Biochemist: The target is the bacterial iron donor protein CyaY: MPRGDFADDNAFRQQVATDLRSLLDQLDEVDADELDPMLTPGTLTIRFESGATYVLSQQTPTHELWLSAELQAWHFVHEDGAWVERDTGEPMTELLGTLISKRLGEPVHLQL

The starting minibinder is: SSEEEEEEEKALAAFFEEANEIAEEFRESGDPEELRKKLAKMKEEAEKSGFSEEAFKVFEFIYDELLELAREAEEASQ

Computed backbone of the complex, before any changes:
């Protein structure tokens, strides 16, 4: 059985769809000349003006979100109502917000 | 260089998207042989991409996790 809050894959997919849409909407409020978020089913891609690319995608067999950014990778599980890094417990929104803030040179705060 | 890192990030993003598709197909089929076949093809593509060691380790992150799914399904069928 997958780790985390979801009883089945449909619950997982629905939460992912809601959360990726929320992140898209928040990132759309950042200056469009600096980054361009794009949502496809189960995947949020963030392209930066500099040419950098982040991707956050669902992994249904494990009920996780996987992030590729800055030549690193993370996997998040949903526990106690929040996406947290599987090994450290760091909230995904704080980790992702820190990465984006550093890339842009200005604070970006994300919430789910 | 930062330009090379950005090109590698873009290529890794494509593999993460491919991994998502492979995982969805596997969740529907439950077929570890099909999963292994797709993983082997994806790894051949990654080997041809000219990744630095750092970028290839990121690719291996998704490859190893999906390979474990195949192994678990094979064990469950015994």
């Amino acid at each position: 059985m997958p780790r985390g809050d979801f009883a089945d894959d449909n619950a997982f997919r629905q939460q992912v769809a809601t959360d990726l849409r929320s992140l898209l909407d928040q990132l759309d409020e950042v200056d469009a000349d600096e980054l361009d978020p794009m949502l496809t089913p189960g995947t949020l891609t963030i392209r930066f003006e500099s040419g950098a690319t982040y991707v956050l995608s669902q992994q249904t067999p494990t009920h996780e979100l996987w992030l590729s950014a800055e030549l690193q990778a993370w996997h998040f599980v949903h526990e106690d109502g929040a996406w947290v890094e599987r090994d450290t417990g760091e909230p995904m929104t704080e980790l992702l917000g820190t990465l984006i803030s550093k890339r842009l040179g200005e604070p970006v705060h994300l919430q789910l | 260089s930062s330009e090379e890192e950005e090109e590698e990030e873009k290529a890794l993003a494509a593999f993460f998207e491919e991994a998502n598709e492979i995982a969805e197909e596997f969740r529907e089929s439950g077929d570890p042989e099909e999963l292994r076949k797709k993983l082997a093809k994806m790894k051949e593509e990654a080997e041809k991409s000219g990744f630095s060691e750092e970028a290839f380790k990121v690719f291996e992150f998704i490859y190893d996790e999906l390979l474990e799914l195949a192994r678990e399904a094979e064990e469950a069928s015994q």

Structural biologist: All structures and effects on binding here are computed, not measured, and reflect how a structure prediction model judges the interface.

Biochemist: What comes of the binder edits A13->M in helix 1 and E65->D in helix 3?

Structural biologist: By the model, binding becomes much less likely. A13 packed against the target's V55, and E65 lay on its W66 and formed a salt bridge with R86. The variant has no reliable placement, so crowding by methionine and aspartate's shorter reach are only guesses.

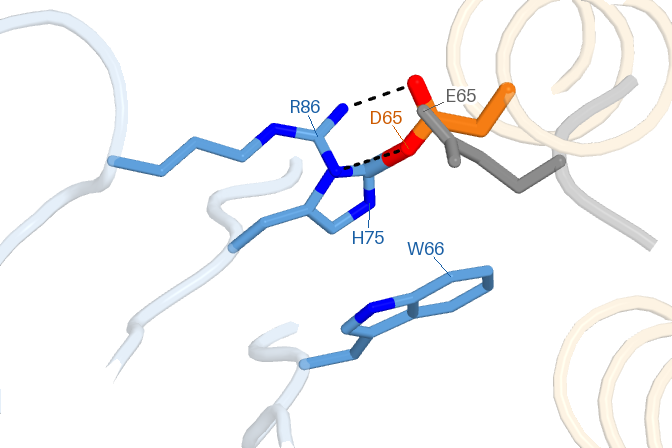
E65->D near the target's W66, H75 and R86, with the old side chain gray, the new one orange and target residues blue. These views use one predicted model apiece and draw its polar contacts as dashes; the description keeps to bonds found in a majority of the models.

Biochemist: And E17->M with I62->S?

Structural biologist: That pair is predicted to be less likely to bind. Position 17 trades a hydrogen bond to the target's T45 for packing on V55. Serine still touches the target's W66, but offers the ring less nonpolar surface. Either edit could be responsible, and the starting design remains the template.

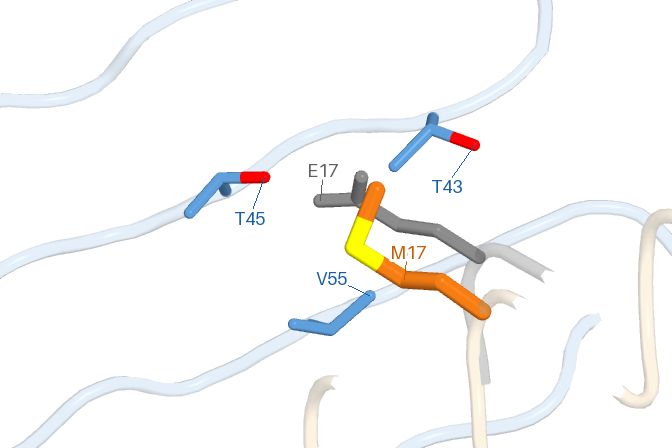
E17->M beside the target's T43, T45 and V55.

Biochemist: How about S2->E and E6->L, early in helix 1?

Structural biologist: The model rates this more likely to bind. S2 had no stable contact, whereas glutamate forms a salt bridge with the target's R103. Leucine covers the target's G51 and A52 as glutamate did, plausibly a better match for that uncharged patch. Both edits enter the template.

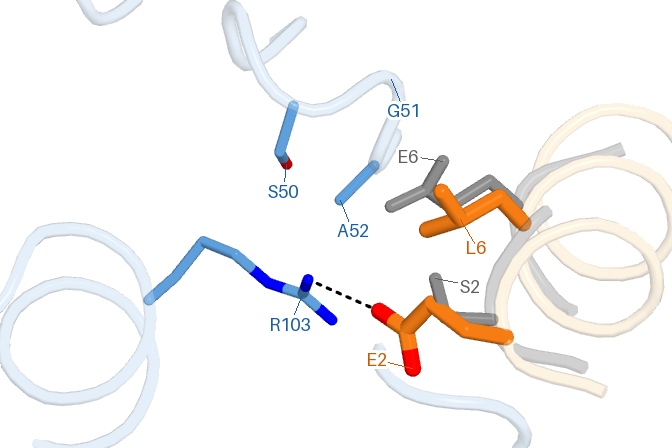
E6->L and S2->E with the target's G51, A52 and R103.

Biochemist: What do E9->T and E24->L do?

Structural biologist: They make predicted binding far less likely. E24 had a salt bridge to the target's R13 and hydrogen bonds to Q58 and T60; leucine can only pack, on T60 and P61. The binder shifts, and position 9 leaves the target's A52, T53 and Y54 for M38, T45 and R47.

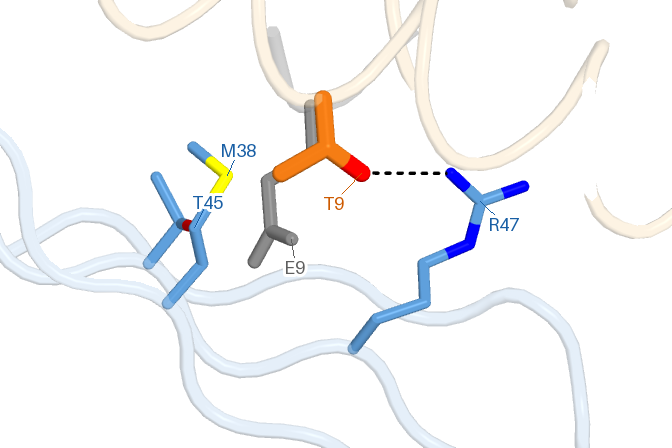
E9->T near the target's M38, T45 and R47, with the old binder overlaid on the new pose.

Biochemist: The next round pairs A19->L with L69->V.

Structural biologist: It is much less likely to bind, by the model. A19 grazed the target's Q59, while leucine finds no lasting partner. The shorter valine still meets the target's P61. The distant E2 salt bridge also disappears, but the local contacts hardly explain so large a drop.

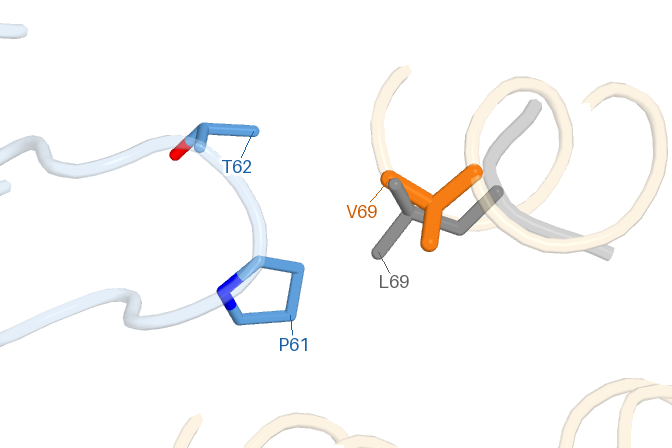
L69->V next to the target's P61 and T62.

Biochemist: What about larger aromatics, E9->Y and F16->W?

Structural biologist: The computed likelihood of binding falls sharply, and the model cannot place the binder with confidence. F16 sat against the target's V55, W66, L67, S68 and A73. Tryptophan may be too big there, though the tyrosine could also be at fault.

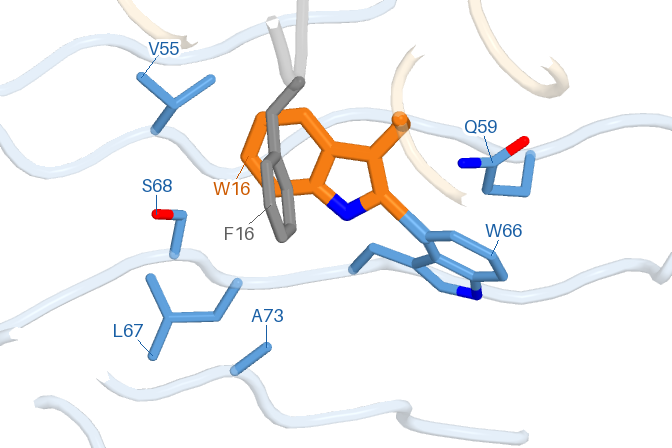
F16->W among the target's V55, W66, L67, S68 and A73.

Biochemist: And E9->Q with N20->M?

Structural biologist: Far less likely to bind, the model says. Glutamine removes a negative charge beside the target's E70 and hydrogen-bonds to that residue, but gives up the backbone bond to T53. Methionine packs on the target's S57 and W66, losing asparagine's hydrogen bond to the Q58 backbone.

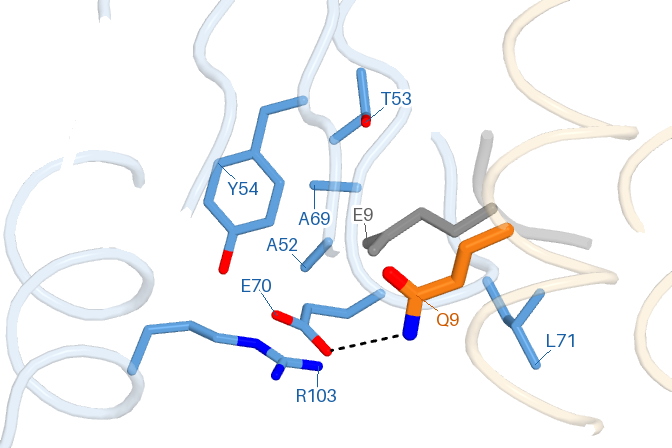
E9->Q near the target's T53, E70 and L71.

Biochemist: How do E2->R and L66->W fare?

Structural biologist: Binding is predicted to be much less likely. Arginine puts a positive charge near the target's R103, replacing the salt bridge. The binder's new tryptophan reaches the target's Q59 and P61 as well as W66, yet contacts at binder positions 6 and 9 are lost. Repulsion, bulk or both may be the cause.

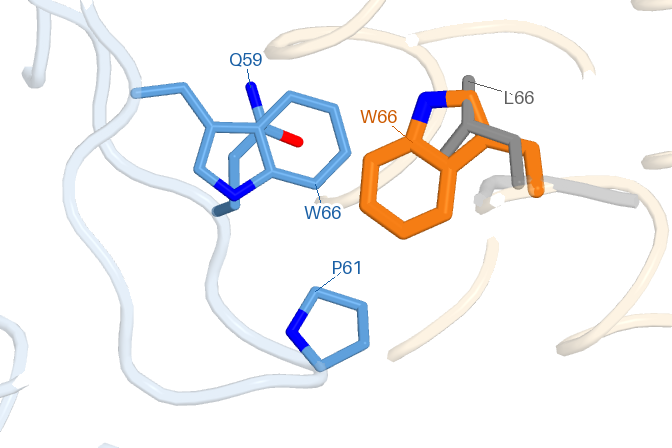
L66->W against the target's Q59, P61 and W66.

Biochemist: What happens with F16->L and E17->D?

Structural biologist: The model finds binding less likely. Leucine keeps most of phenylalanine's neighbours, exchanging the target's A73 for S57, but may fill the site less well. Aspartate loses the hydrogen bond to the target's T45 and only brushes T43 and V55.

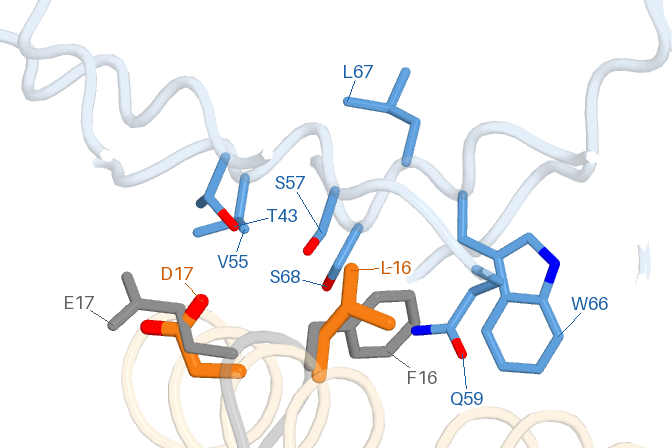
F16->L and E17->D near the target's T43, V55, S57 and W66.

Biochemist: And two lysines, E17->K and A23->K?

Structural biologist: That design is far less likely to bind, by the model, and has no dependable pose. E17 bonded to the target's T45, and A23 rested on its P61. A long, charged side chain may fit poorly at either spot.

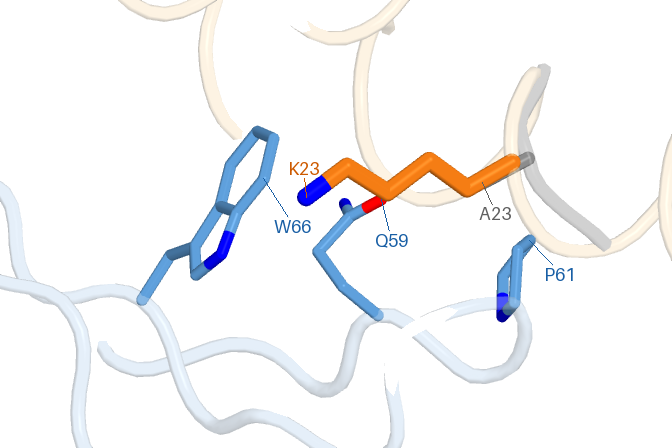
A23->K near the target's Q59, P61 and W66, with the variant overlaid on the template's pose.

Biochemist: What about E8->D with A23->Q?

Structural biologist: Predicted binding becomes much less likely. Position 8 just skims the target's L71 either way. Glutamine adds hydrogen bonds to the target's backbone at Q58 and T60, but the binder loses its E2 salt bridge and F16's contact with A73. Making room for glutamine may disturb the rest of the helix.

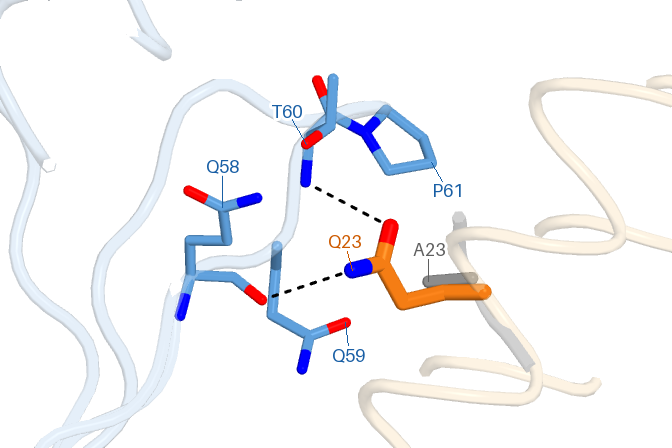
A23->Q beside the target's Q58, Q59, T60 and P61.

Biochemist: How does L12->H go with F16->W?

Structural biologist: The model judges it far less likely to bind and settles on no trustworthy arrangement. L12 only lightly touched the target's S68 and L71. Both designs with tryptophan at 16 have fared this way, suggesting a size limit, although that edit never appears alone.

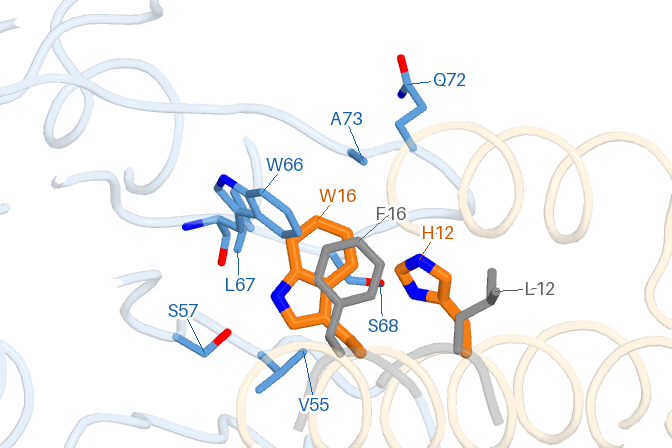
F16->W and L12->H near the target's V55, W66 and S68, with the variant overlaid on the template's pose.

Biochemist: And E8->D with E17->I?

Structural biologist: This one is more likely to bind, by the model, and becomes the template. D8 still only skims the target's L71. Isoleucine gives up the T45 hydrogen bond to pack on the target's T43 and V55, and its compact, branched shape may suit that strand surface. Since E8->D appears in both rounds, the contrast with the A23->Q design lies at binder positions 17 and 23.

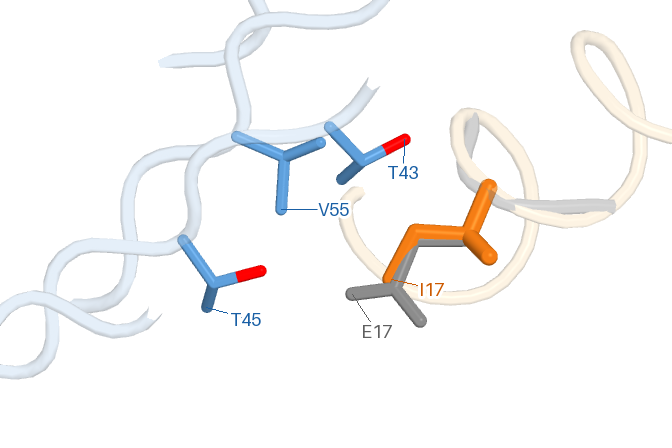
E17->I with the target's T43, T45 and V55.

Biochemist: What follows from E5->D and E9->M?

Structural biologist: The model makes binding more likely, so both carry forward. Position 5 stays against the target's L71. Methionine forfeits glutamate's hydrogen bonds but packs on the target's A52, E70 and L71, with no like charge beside E70. Glutamine also removed that charge, so flexible nonpolar packing may matter too, though the partner edits differed. Further along, the binder's A19 gains a backbone hydrogen bond to the target's Q59.

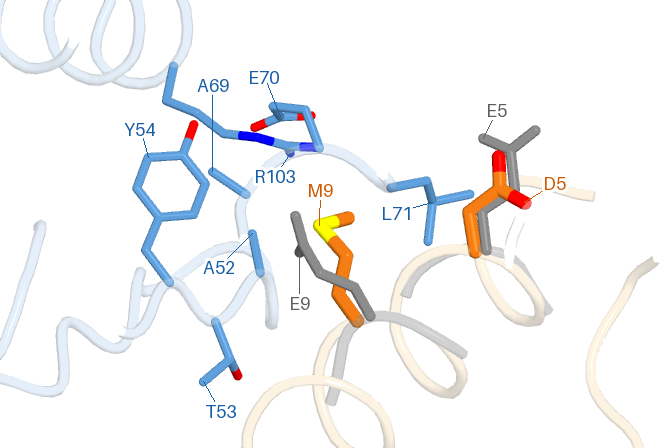
E9->M and E5->D near the target's A52, E70 and L71.

Biochemist: What about N20->M with R27->H?

Structural biologist: Binding is computed to be much less likely, and the binder shifts. R27 packed on the target's D9 and P61 and formed a salt bridge with D9; the shorter, mostly neutral histidine holds on to neither. Methionine touches the target's W66 in place of bonding to Q58.

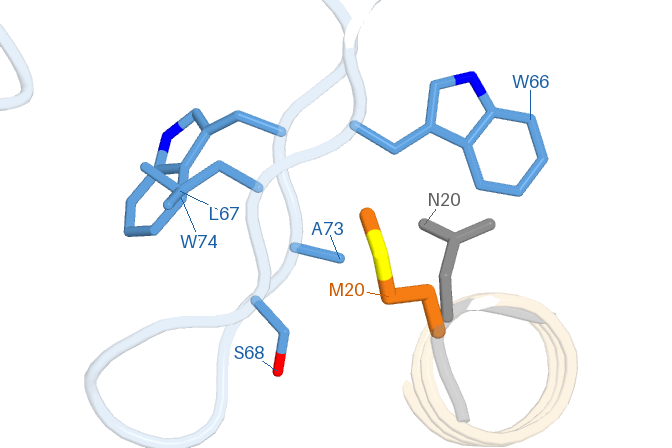
N20->M near the target's W66, L67 and S68, with the old binder overlaid on the new pose.

Biochemist: And N20->M with A14->P?

Structural biologist: Again the model finds binding far less likely. Position 14 has no consistent target contact before or after, but proline can distort a helix. Methionine packs on the target's S57, Q59 and W66 without the Q58 bond. Every N20->M design also loses A13's contact with the target's V55 and F16's with A73, suggesting that asparagine helps seat the helix.

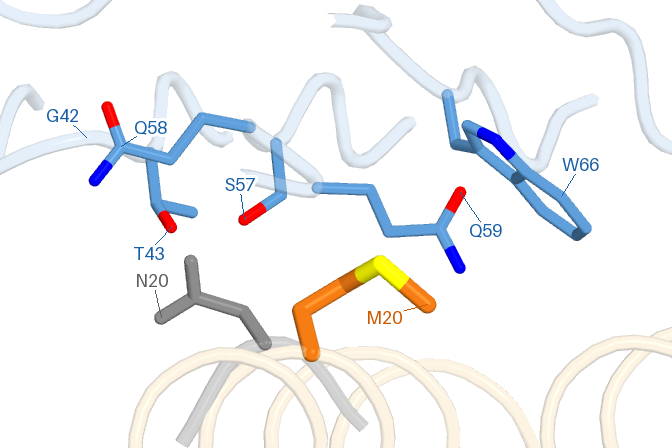
N20->M beside the target's S57, Q58, Q59 and W66.

Biochemist: How do R27->H and I62->T turn out?

Structural biologist: They leave the design much less likely to bind, by the model, with no convincing placement. Histidine probably cannot replace arginine's salt bridge to the target's D9, and threonine offers less nonpolar surface for its W66. Their effects cannot be separated.

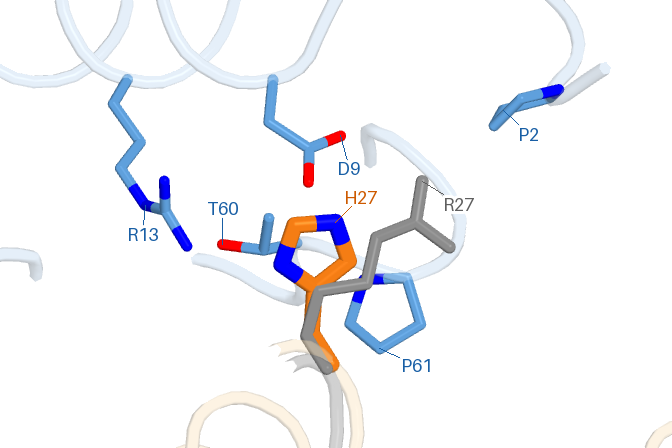
R27->H near the target's D9, R13 and P61, with the variant overlaid on the template's pose.

Biochemist: Which design is best overall?

Structural biologist: The template carrying S2->E, E5->D, E6->L, E8->D, E9->M and E17->I. By the model, it is far more likely to bind than the starting design, and its interface is confidently predicted. Its sequence is: SEEEDLEDMKALAAFFIEANEIAEEFRESGDPEELRKKLAKMKEEAEKSGFSEEAFKVFEFIYDELLELAREAEEASQ

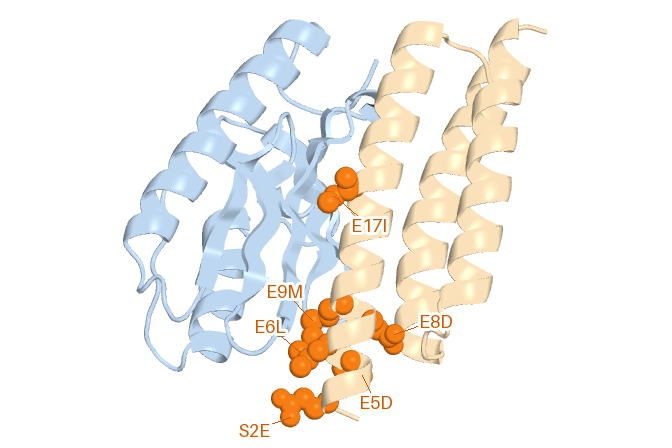
The final complex, with the target pale blue, the binder pale orange and side chains that differ from the start as orange spheres.

Biochemist: So what does this target want from a binder?

Structural biologist: The predictions favor nonpolar side chains from helix 1 across the target's strands: L6 on G51 and A52, M9 between A52 and the E70 and L71 loop, a small A13 and a branched I17 on V55, and F16 beside V55 and W66. From helix 3, I62 and L66 cover the target's W66, and L69 joins the binder's small A23 on P61.

They also favor keeping the polar anchors: the binder's N20 to the target's Q58 backbone, E24 to R13, R27 to D9 and E65 to R86. E2's salt bridge to R103 is less certain, as it is not among the final design's contacts.

Since edits came in pairs, the cautions are inferences: avoid tryptophan at binder position 16, long side chains at 23, smaller polar ones at 62, like charges facing each other, and trading a polar anchor for extra packing.